# Stepwise changes to a minibinder against a DUF2634 domain-containing protein

Target, a DUF2634 domain-containing protein: MQDNWTLKIDPESRDLILDDAGALETISGDETTAQAVRLTLEVYRGEFPFDPTHGTEYERIMGKKRSELEDDEIPEVIRDAVFQEPQVAEVSAVDYELVGRGLEVSVTGRLQSGNTITTEVSTA

Starting minibinder, 68 residues: MNEKEIIKLYKKALKKAKKKLKSKKAKKRHKKLIKAVKIIEKEQDSMSENNPEVIFLTLFFQLRKLKQ

Predicted structure:
Amino acid sequence: MQDNWTLKIDPESRDLILDDAGALETISGDETTAQAVRLTLEVYRGEFPFDPTHGTEYERIMGKKRSELEDDEIPEVIRDAVFQEPQVAEVSAVDYELVGRGLEVSVTGRLQSGNTITTEVSTA
Amino acid sequence: MNEKEIIKLYKKALKKAKKKLKSKKAKKRHKKLIKAVKIIEKEQDSMSENNPEVIFLTLFFQLRKLKQ
Repeated sequence: MQDNWTLKIDPESRDLILDDAGALETISGDETTAQAVRLTLEVYRGEFPFDPTHGTEYERIMGKKRSELEDDEIPEVIRDAVFQEPQVAEVSAVDYELVGRGLEVSVTGRLQSGNTITTEVSTA
Repeated sequence: MNEKEIIKLYKKALKKAKKKLKSKKAKKRHKKLIKAVKIIEKEQDSMSENNPEVIFLTLFFQLRKLKQ
């Protein structure tokens, strides 16, 4: 029931949450996977000192003109990052937009549980 | 690097960061992170292989925010 838990990050404040008793809120199951995917997409590969292979290869994307990128390069970078989460069974859609110096991404995936998640990340 | 070594590194980083906290918001984040590391240390024997990565990624994200 509570097999894969983590500490909940409030999507708005981006901070950990204390309940009324002063305990940290936790999430589990598919919610943990959704948070893990979001965090993986917000971390540059190499940035996480305890596992430098974890994260998204933004080096292949950021700072480049659209003409310098192959058509499937951004989707491939995003898919490879999302598949770092073992509970993701399939990535069915990657939508993106280059906005100024940043990248807006929406990814839809199917989990091993059969449930679908959609994650939105903004870089820059 | 094993989970115990990672926990020690987070503890050291939080002690060091305490000296540089300038706002009420940063001090509250720091207190939450201290509590989080204590929970993780207490639960480390029961964590699954998948849980440690997500848990430490969660902590890293919060530690990064302390530095602004």

The target site combined a nonpolar patch (L7, I9, L16, L24), a helix bearing Q35, L39, E42 and V43, and loops carrying R14, D15 and E47 to H54. The binder met it mainly through helices 2 and 3. All structures and binding outcomes here were computed, not measured in experiments. Each step changed binder residues in the best design so far.

## Step 1. R29->Y and L33->R

In helix 2, R29 formed a salt bridge with target D15 and a hydrogen bond to the S13 backbone, while L33 grazed target L16. The variant was predicted to be a worse binder than the starting design and was dropped. Its pose was too uncertain to assign contacts. Losing the salt bridge or placing a charge near leucine may have been responsible.

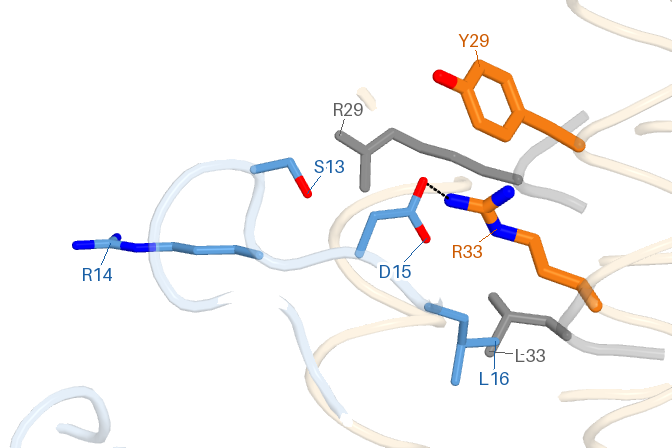
R29->Y and L33->R beside target S13, D15 and L16, with old side chains gray, new ones orange and target residues blue. Each close-up shows one of several predicted models, with close polar atoms joined by dashes; the discussion ignores those that don't recur across predictions.

## Step 2. E53->P and L57->F

Loop residue E53 hydrogen-bonded to target H54 but lay near the like-charged D51. L57, in helix 3, rested on target L39, F48 and H54. With both changes introduced, the computed verdict was improved binding, and they were kept. The pose shifted, with F57 against target V43, F48 and H54, and P53 brushing F48. Relief of charge repulsion or new helix 2 packing on target L7 may have helped.

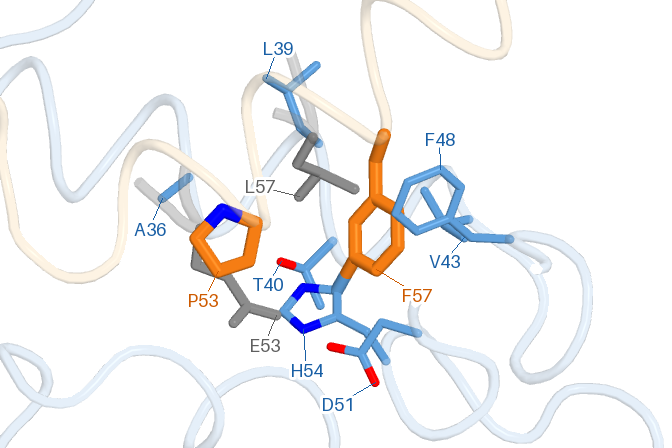
E53->P and L57->F near target V43, F48, D51 and H54.

## Step 3. N51->Q, F61->Y and R64->K

Loop residue N51 hydrogen-bonded to target T6. In helix 3, F61 had no stable contact in this pose, and R64 paired with target E47. Relative to the best design so far, predicted binding was about the same, so nothing was kept. Q51 hydrogen-bonded to target N4 and W5, Y61 bonded to target E42, and K64 preserved the salt bridge. A shift in pose cost the packing on target L7, perhaps offsetting these gains.

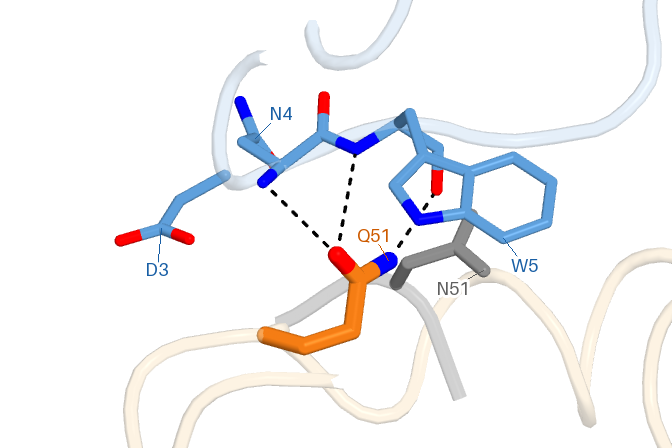
N51->Q near target N4 and W5, with the old binder laid onto the new pose.

## Step 4. T58->D, Q62->L and R64->K

Along helix 3, T58 touched target I9, Q62 hydrogen-bonded to the target R14 backbone, and R64 paired with target E47. The modelled variant looked like a better binder and became the best design so far. D58 contacted target I9 and L39, L62 lay against target I9 and L16, and K64 retained the salt bridge. Leucine plausibly suited this nonpolar patch, although its effect was not isolated.

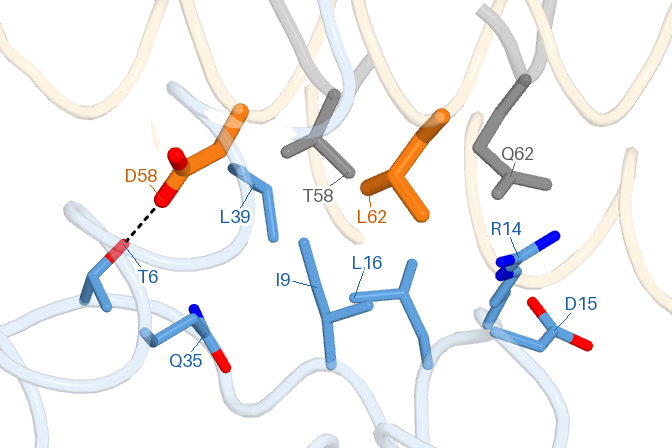
T58->D and Q62->L near target I9, R14, L16 and L39.

## Step 5. R29->E and F60->I

R29 hydrogen-bonded to the target backbone at S13 and R14 and touched D15. F60, in helix 3, covered target V43, E47, F48 and P49. The prediction was that these changes greatly weakened binding, and both were discarded. No reliable pose emerged. Glutamate may have repelled target D15, and isoleucine lacked the ring's broad surface.

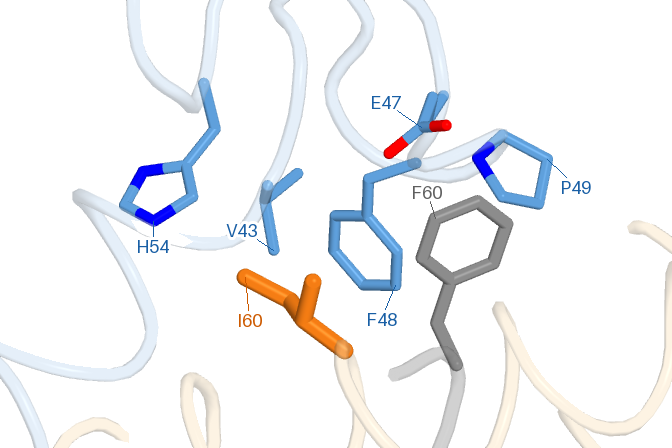
F60->I beside target V43, E47, F48 and P49.

## Step 6. N51->Q and F61->Y

N51 now had no lasting contact, while F61 sat among target I9, R14, L39, E42 and V43. The variant was computed to be about as good a binder as the best design so far, which stayed in place. Q51 hydrogen-bonded to the target W5 backbone and Y61 to target E42. These bonds may only have repaid the cost of removing water from polar groups.

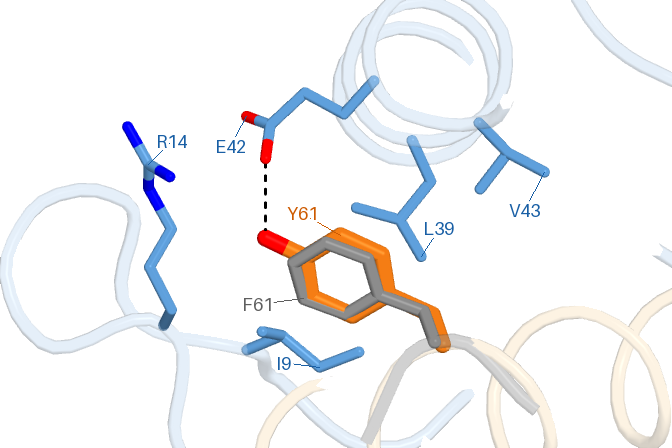
F61->Y among target I9, R14, L39 and E42.

## Step 7. Y10->F and N51->Q

Y10, in helix 1, leaned on target F50, and N51 had no steady partner. The predicted verdict was essentially no change in binding, and neither change was adopted. F10 still met target F50, suggesting that the hydroxyl was dispensable, while Q51 only skimmed target N4 and W5.

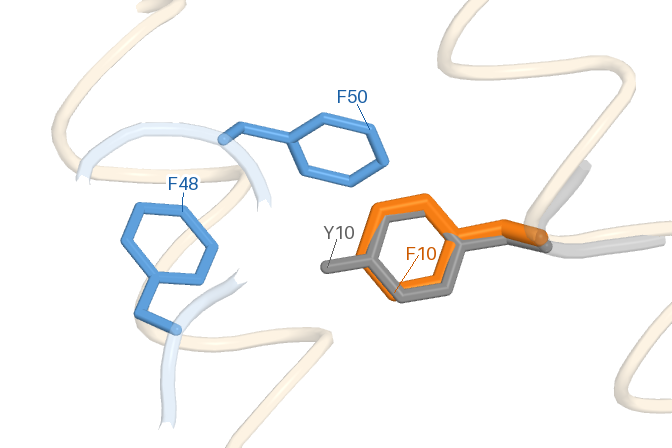
Y10->F near target F48 and F50.

## Step 8. L33->V and F57->L

L33 lightly touched target L16, and F57 spanned target L39, T40, V43, F48 and H54. Relative to the best design so far, the pair was expected to bind worse and was rejected. V33 remained marginal, while L57 no longer reached target T40 or V43. Reduced packing could have mattered, as could valine's lower preference for helices.

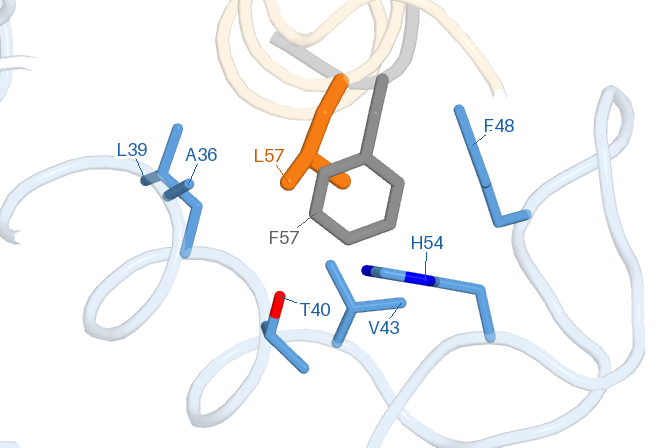
F57->L among target L39, T40, V43, F48 and H54.

## Step 9. R29->F, K32->S and K65->Y

R29 bonded to the target S13 and R14 backbone. Its helix 2 neighbor K32 paired with target D15, bonded to the L16 backbone and lay across L16, L18 and L24. K65, in helix 3, sat against the like-charged target R14. The variant looked like a far worse binder in the model and was dropped. F29 touched target D15 and Y65 touched target R14, while S32 scarcely reached the surface. Loss of the salt bridge and backbone hydrogen bonds was the likely cause.

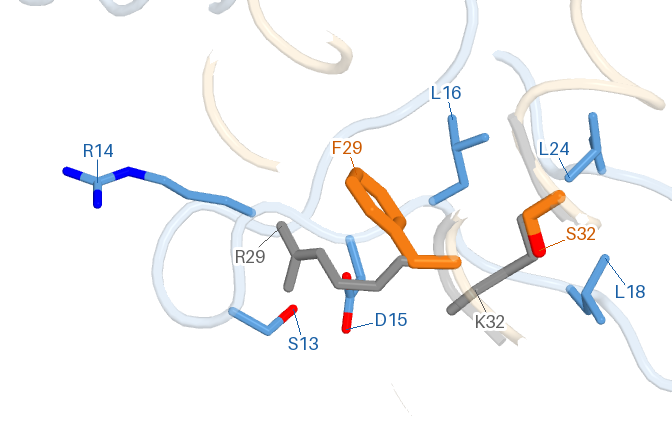
R29->F and K32->S near target S13, R14, D15 and L16.

## Step 10. F60->G and F61->Y

F60 covered target V43 and E47 to P49, while F61 contacted target I9, R14, L39, E42 and V43. The changes were predicted to weaken binding sharply and were not kept. G60 merely grazed target F48, and Y61 retained only target R14. Since F61->Y had been tolerated in steps 3 and 6, glycine was the likelier cause, removing a ring and possibly loosening the helix.

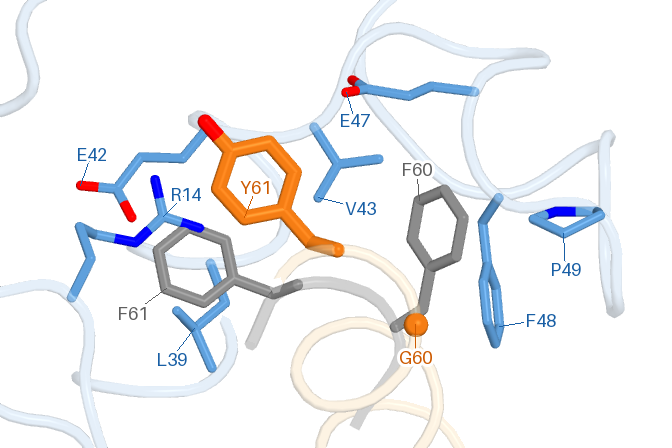
F60->G and F61->Y near target R14, E42, V43 and F48.

## Step 11. E49->K and F57->V

Loop residue E49 brushed target D3, and F57 lay on target L39, T40, V43, F48 and H54. The variant was predicted to be about as good a binder as the best design so far and was not adopted. K49 found no stable partner, while V57 kept target V43, F48 and H54. Binder V54 gained target A36 and L39, perhaps compensating for the smaller side chain.

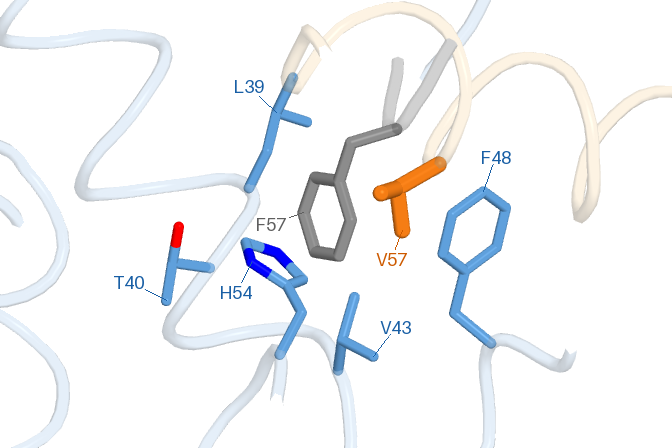
F57->V among target L39, V43, F48 and H54.

## Step 12. F60->W, F61->Y and K65->R

F60 rested on target V43 and E47 to P49, F61 on target I9, R14, L39, E42 and V43, and K65 on target R14. The computed verdict was impaired binding, and all three were discarded. W60 kept the same partners, Y61 bonded to target E42 but lost R14 and V43, and R65 bonded to the target R14 backbone despite their like charges. The contacts did not clearly explain the decline, though tryptophan may have been too bulky.

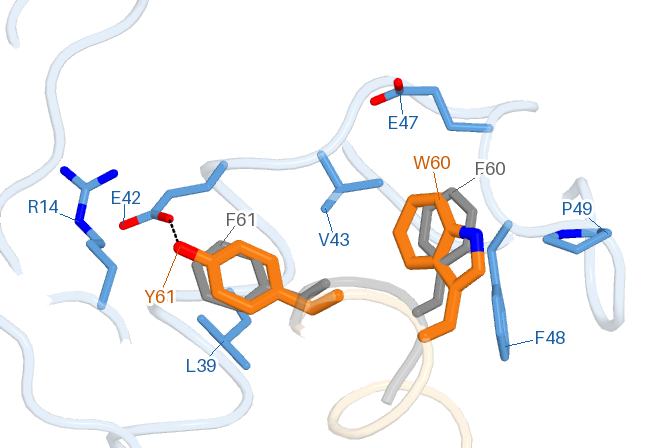
F60->W and F61->Y near target E42, V43, F48 and P49.

## Step 13. F57->L and D58->E

F57 contacted target L39, T40, V43, F48 and H54, and D58 touched target I9 and L39. Relative to the best design so far, the variant was predicted to bind better and was carried forward. L57 kept all those partners except target T40. E58 added hydrogen bonds to target T6 and Q35 while holding I9 and L39. Because F57->L had accompanied a decline in step 8, glutamate's longer reach was a plausible explanation, though neither change was tested alone.

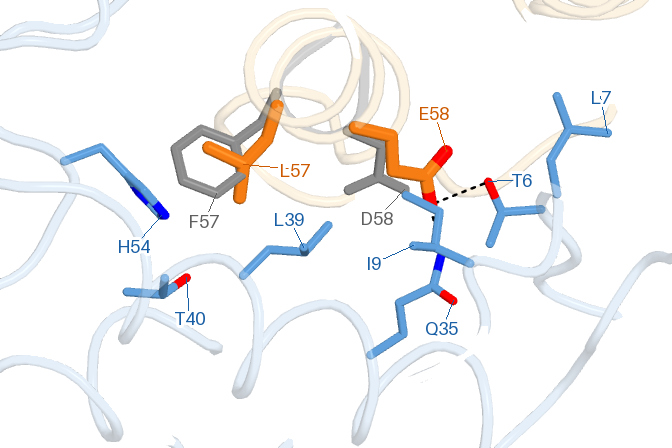
F57->L and D58->E near target T6, I9, Q35, L39 and H54.

## Step 14. E58->D and F61->Y

E58 bonded to target T6 and Q35 and lay against T6, I9 and L39. F61 met target I9, R14, L39 and E42. The modelled variant looked like a worse binder and was rejected. D58 kept the hydrogen bonds but lost packing on target T6 and L39, while Y61 added its bond to target E42. Given the earlier tolerance of tyrosine, the shorter acid was probably the liability.

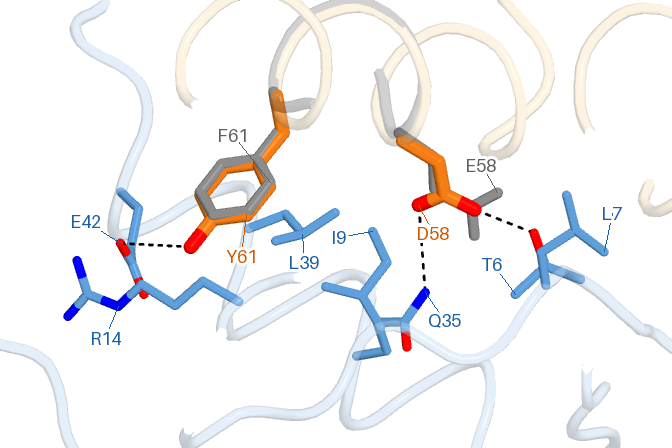
E58->D and F61->Y near target T6, Q35, L39 and E42.

## Step 15. Y10->F and I55->V

Y10 lay against target F50, and I55, in helix 3, made only slight contact with target T6. The changes were expected to leave binding about unchanged and were not retained. Both new residues kept the same contacts, suggesting that the deleted hydroxyl and methyl groups had contributed little.

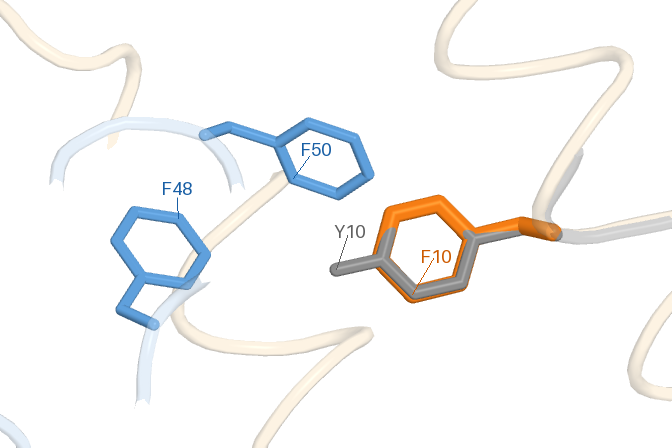
Y10->F beside target F48 and F50.

## Step 16. Y10->F, E49->D and F61->K

Y10 touched target F50, E49 skimmed target N4, and F61 nestled among target I9, R14, L39 and E42. The variant was computed to be a far worse binder and was dropped. F10 and D49 had no stable contacts, and K61 only bonded to the target E42 backbone. Other changes at positions 10 and 49, and Y10->F itself, had been tolerated, so replacing a ring with a positive charge near target R14 was the likeliest cause.

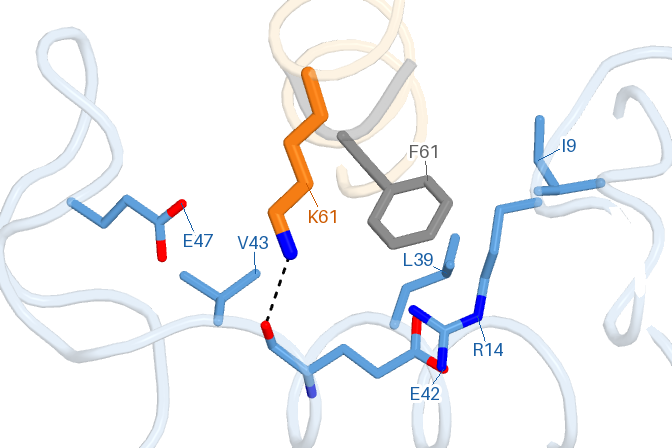
F61->K among target I9, R14, L39 and E42.

## Step 17. L57->Y and F60->Y

L57 contacted target L39, V43, F48 and H54, and F60 covered target V43 and E47 to P49. With both tyrosines introduced, the predicted verdict was severely impaired binding, and neither was kept. Y57 retained only target F48, and Y60 only F48 and P49. The hydroxyls may have fitted poorly against the nonpolar surface around target V43.

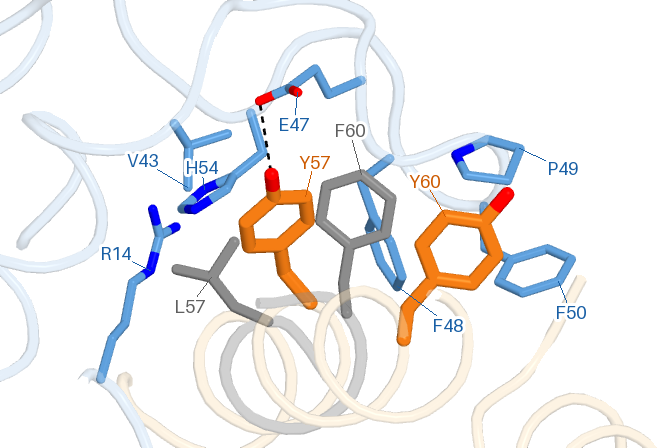
L57->Y and F60->Y near target V43, F48, P49 and H54.

## Step 18. Y10->W and A36->L

Y10 rested on target F50, while A36, in helix 2, just reached target L7, L16 and L24. Relative to the best design so far, predicted binding was far worse, and the pair was rejected. W10 met target P49 and F50, and L36 met target L7 and L16. However, binder L9, I39 and I40 lost target F50, L24 and L7, respectively, suggesting that the added bulk displaced neighboring contacts.

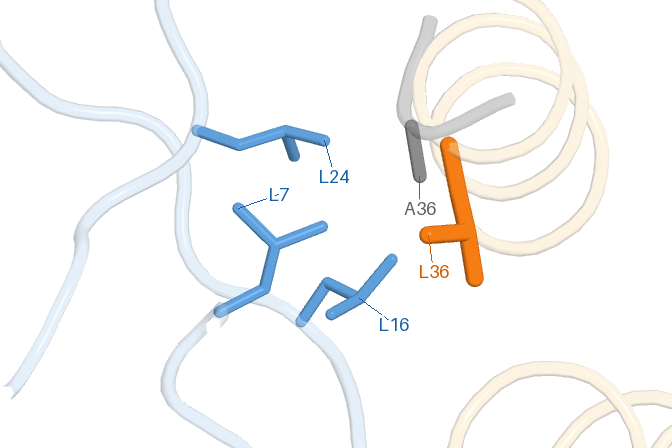
A36->L facing target L7, L16 and L24.

## Step 19. L33->M, S46->M and P52->H

L33 grazed target L16, and the backbone of S46, at the end of helix 2, hydrogen-bonded to target W5. Loop residue P52 sat against target F48, D51 and H54. The modelled variant looked like a far worse binder and was discarded. M33 stayed marginal, M46 only brushed target D3, and H52 had no steady contact. Lost proline packing or an altered loop shape may have been responsible.

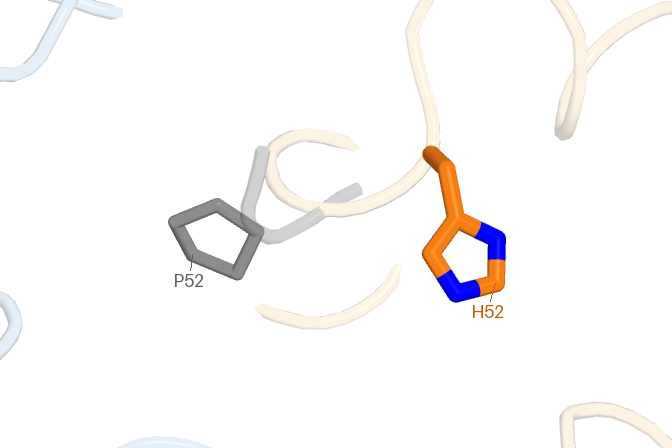
P52->H, with the old binder laid onto the new pose and no target residue close enough to be drawn.

## The final design and what the target favors

The best design overall came from step 13 and was predicted to bind far better than the start, with a confidently modelled interface. It carried E53->P, T58->E, Q62->L and R64->K, position 57 having returned to leucine.

Final sequence: MNEKEIIKLYKKALKKAKKKLKSKKAKKRHKKLIKAVKIIEKEQDSMSENNPPVIFLELFFLLKKLKQ

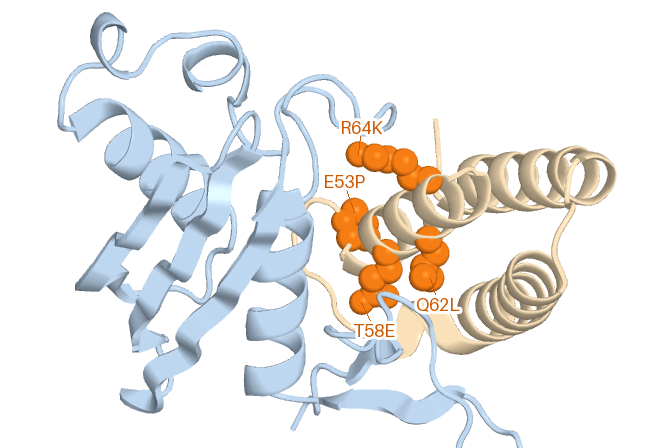
The final complex, with the target pale blue, the binder pale orange and side chains that differ from the start as orange spheres.

The predictions favored a largely nonpolar face on binder helix 3, with phenylalanine at 60 and 61 and leucine at 62. Position 57 accepted leucine, phenylalanine or valine, depending on the accompanying changes. Glutamate at 58 combined packing with hydrogen bonds to target T6 and Q35. Around this core, the favored designs had R29 and K32 facing target D15, a positive residue at 64 facing target E47, an aromatic ring at 10 against target F50, and prolines at 52 and 53.

Because changes came in groups, individual liabilities remained inferences. The predictions argued against removing the positive charges at binder positions 29 and 32, adding bulk at 10 and 36 together, replacing P52 or F60, placing lysine at 61, or pairing tyrosines at 57 and 60. Extra hydrogen bonds from positions 51 and 61 brought no predicted gain.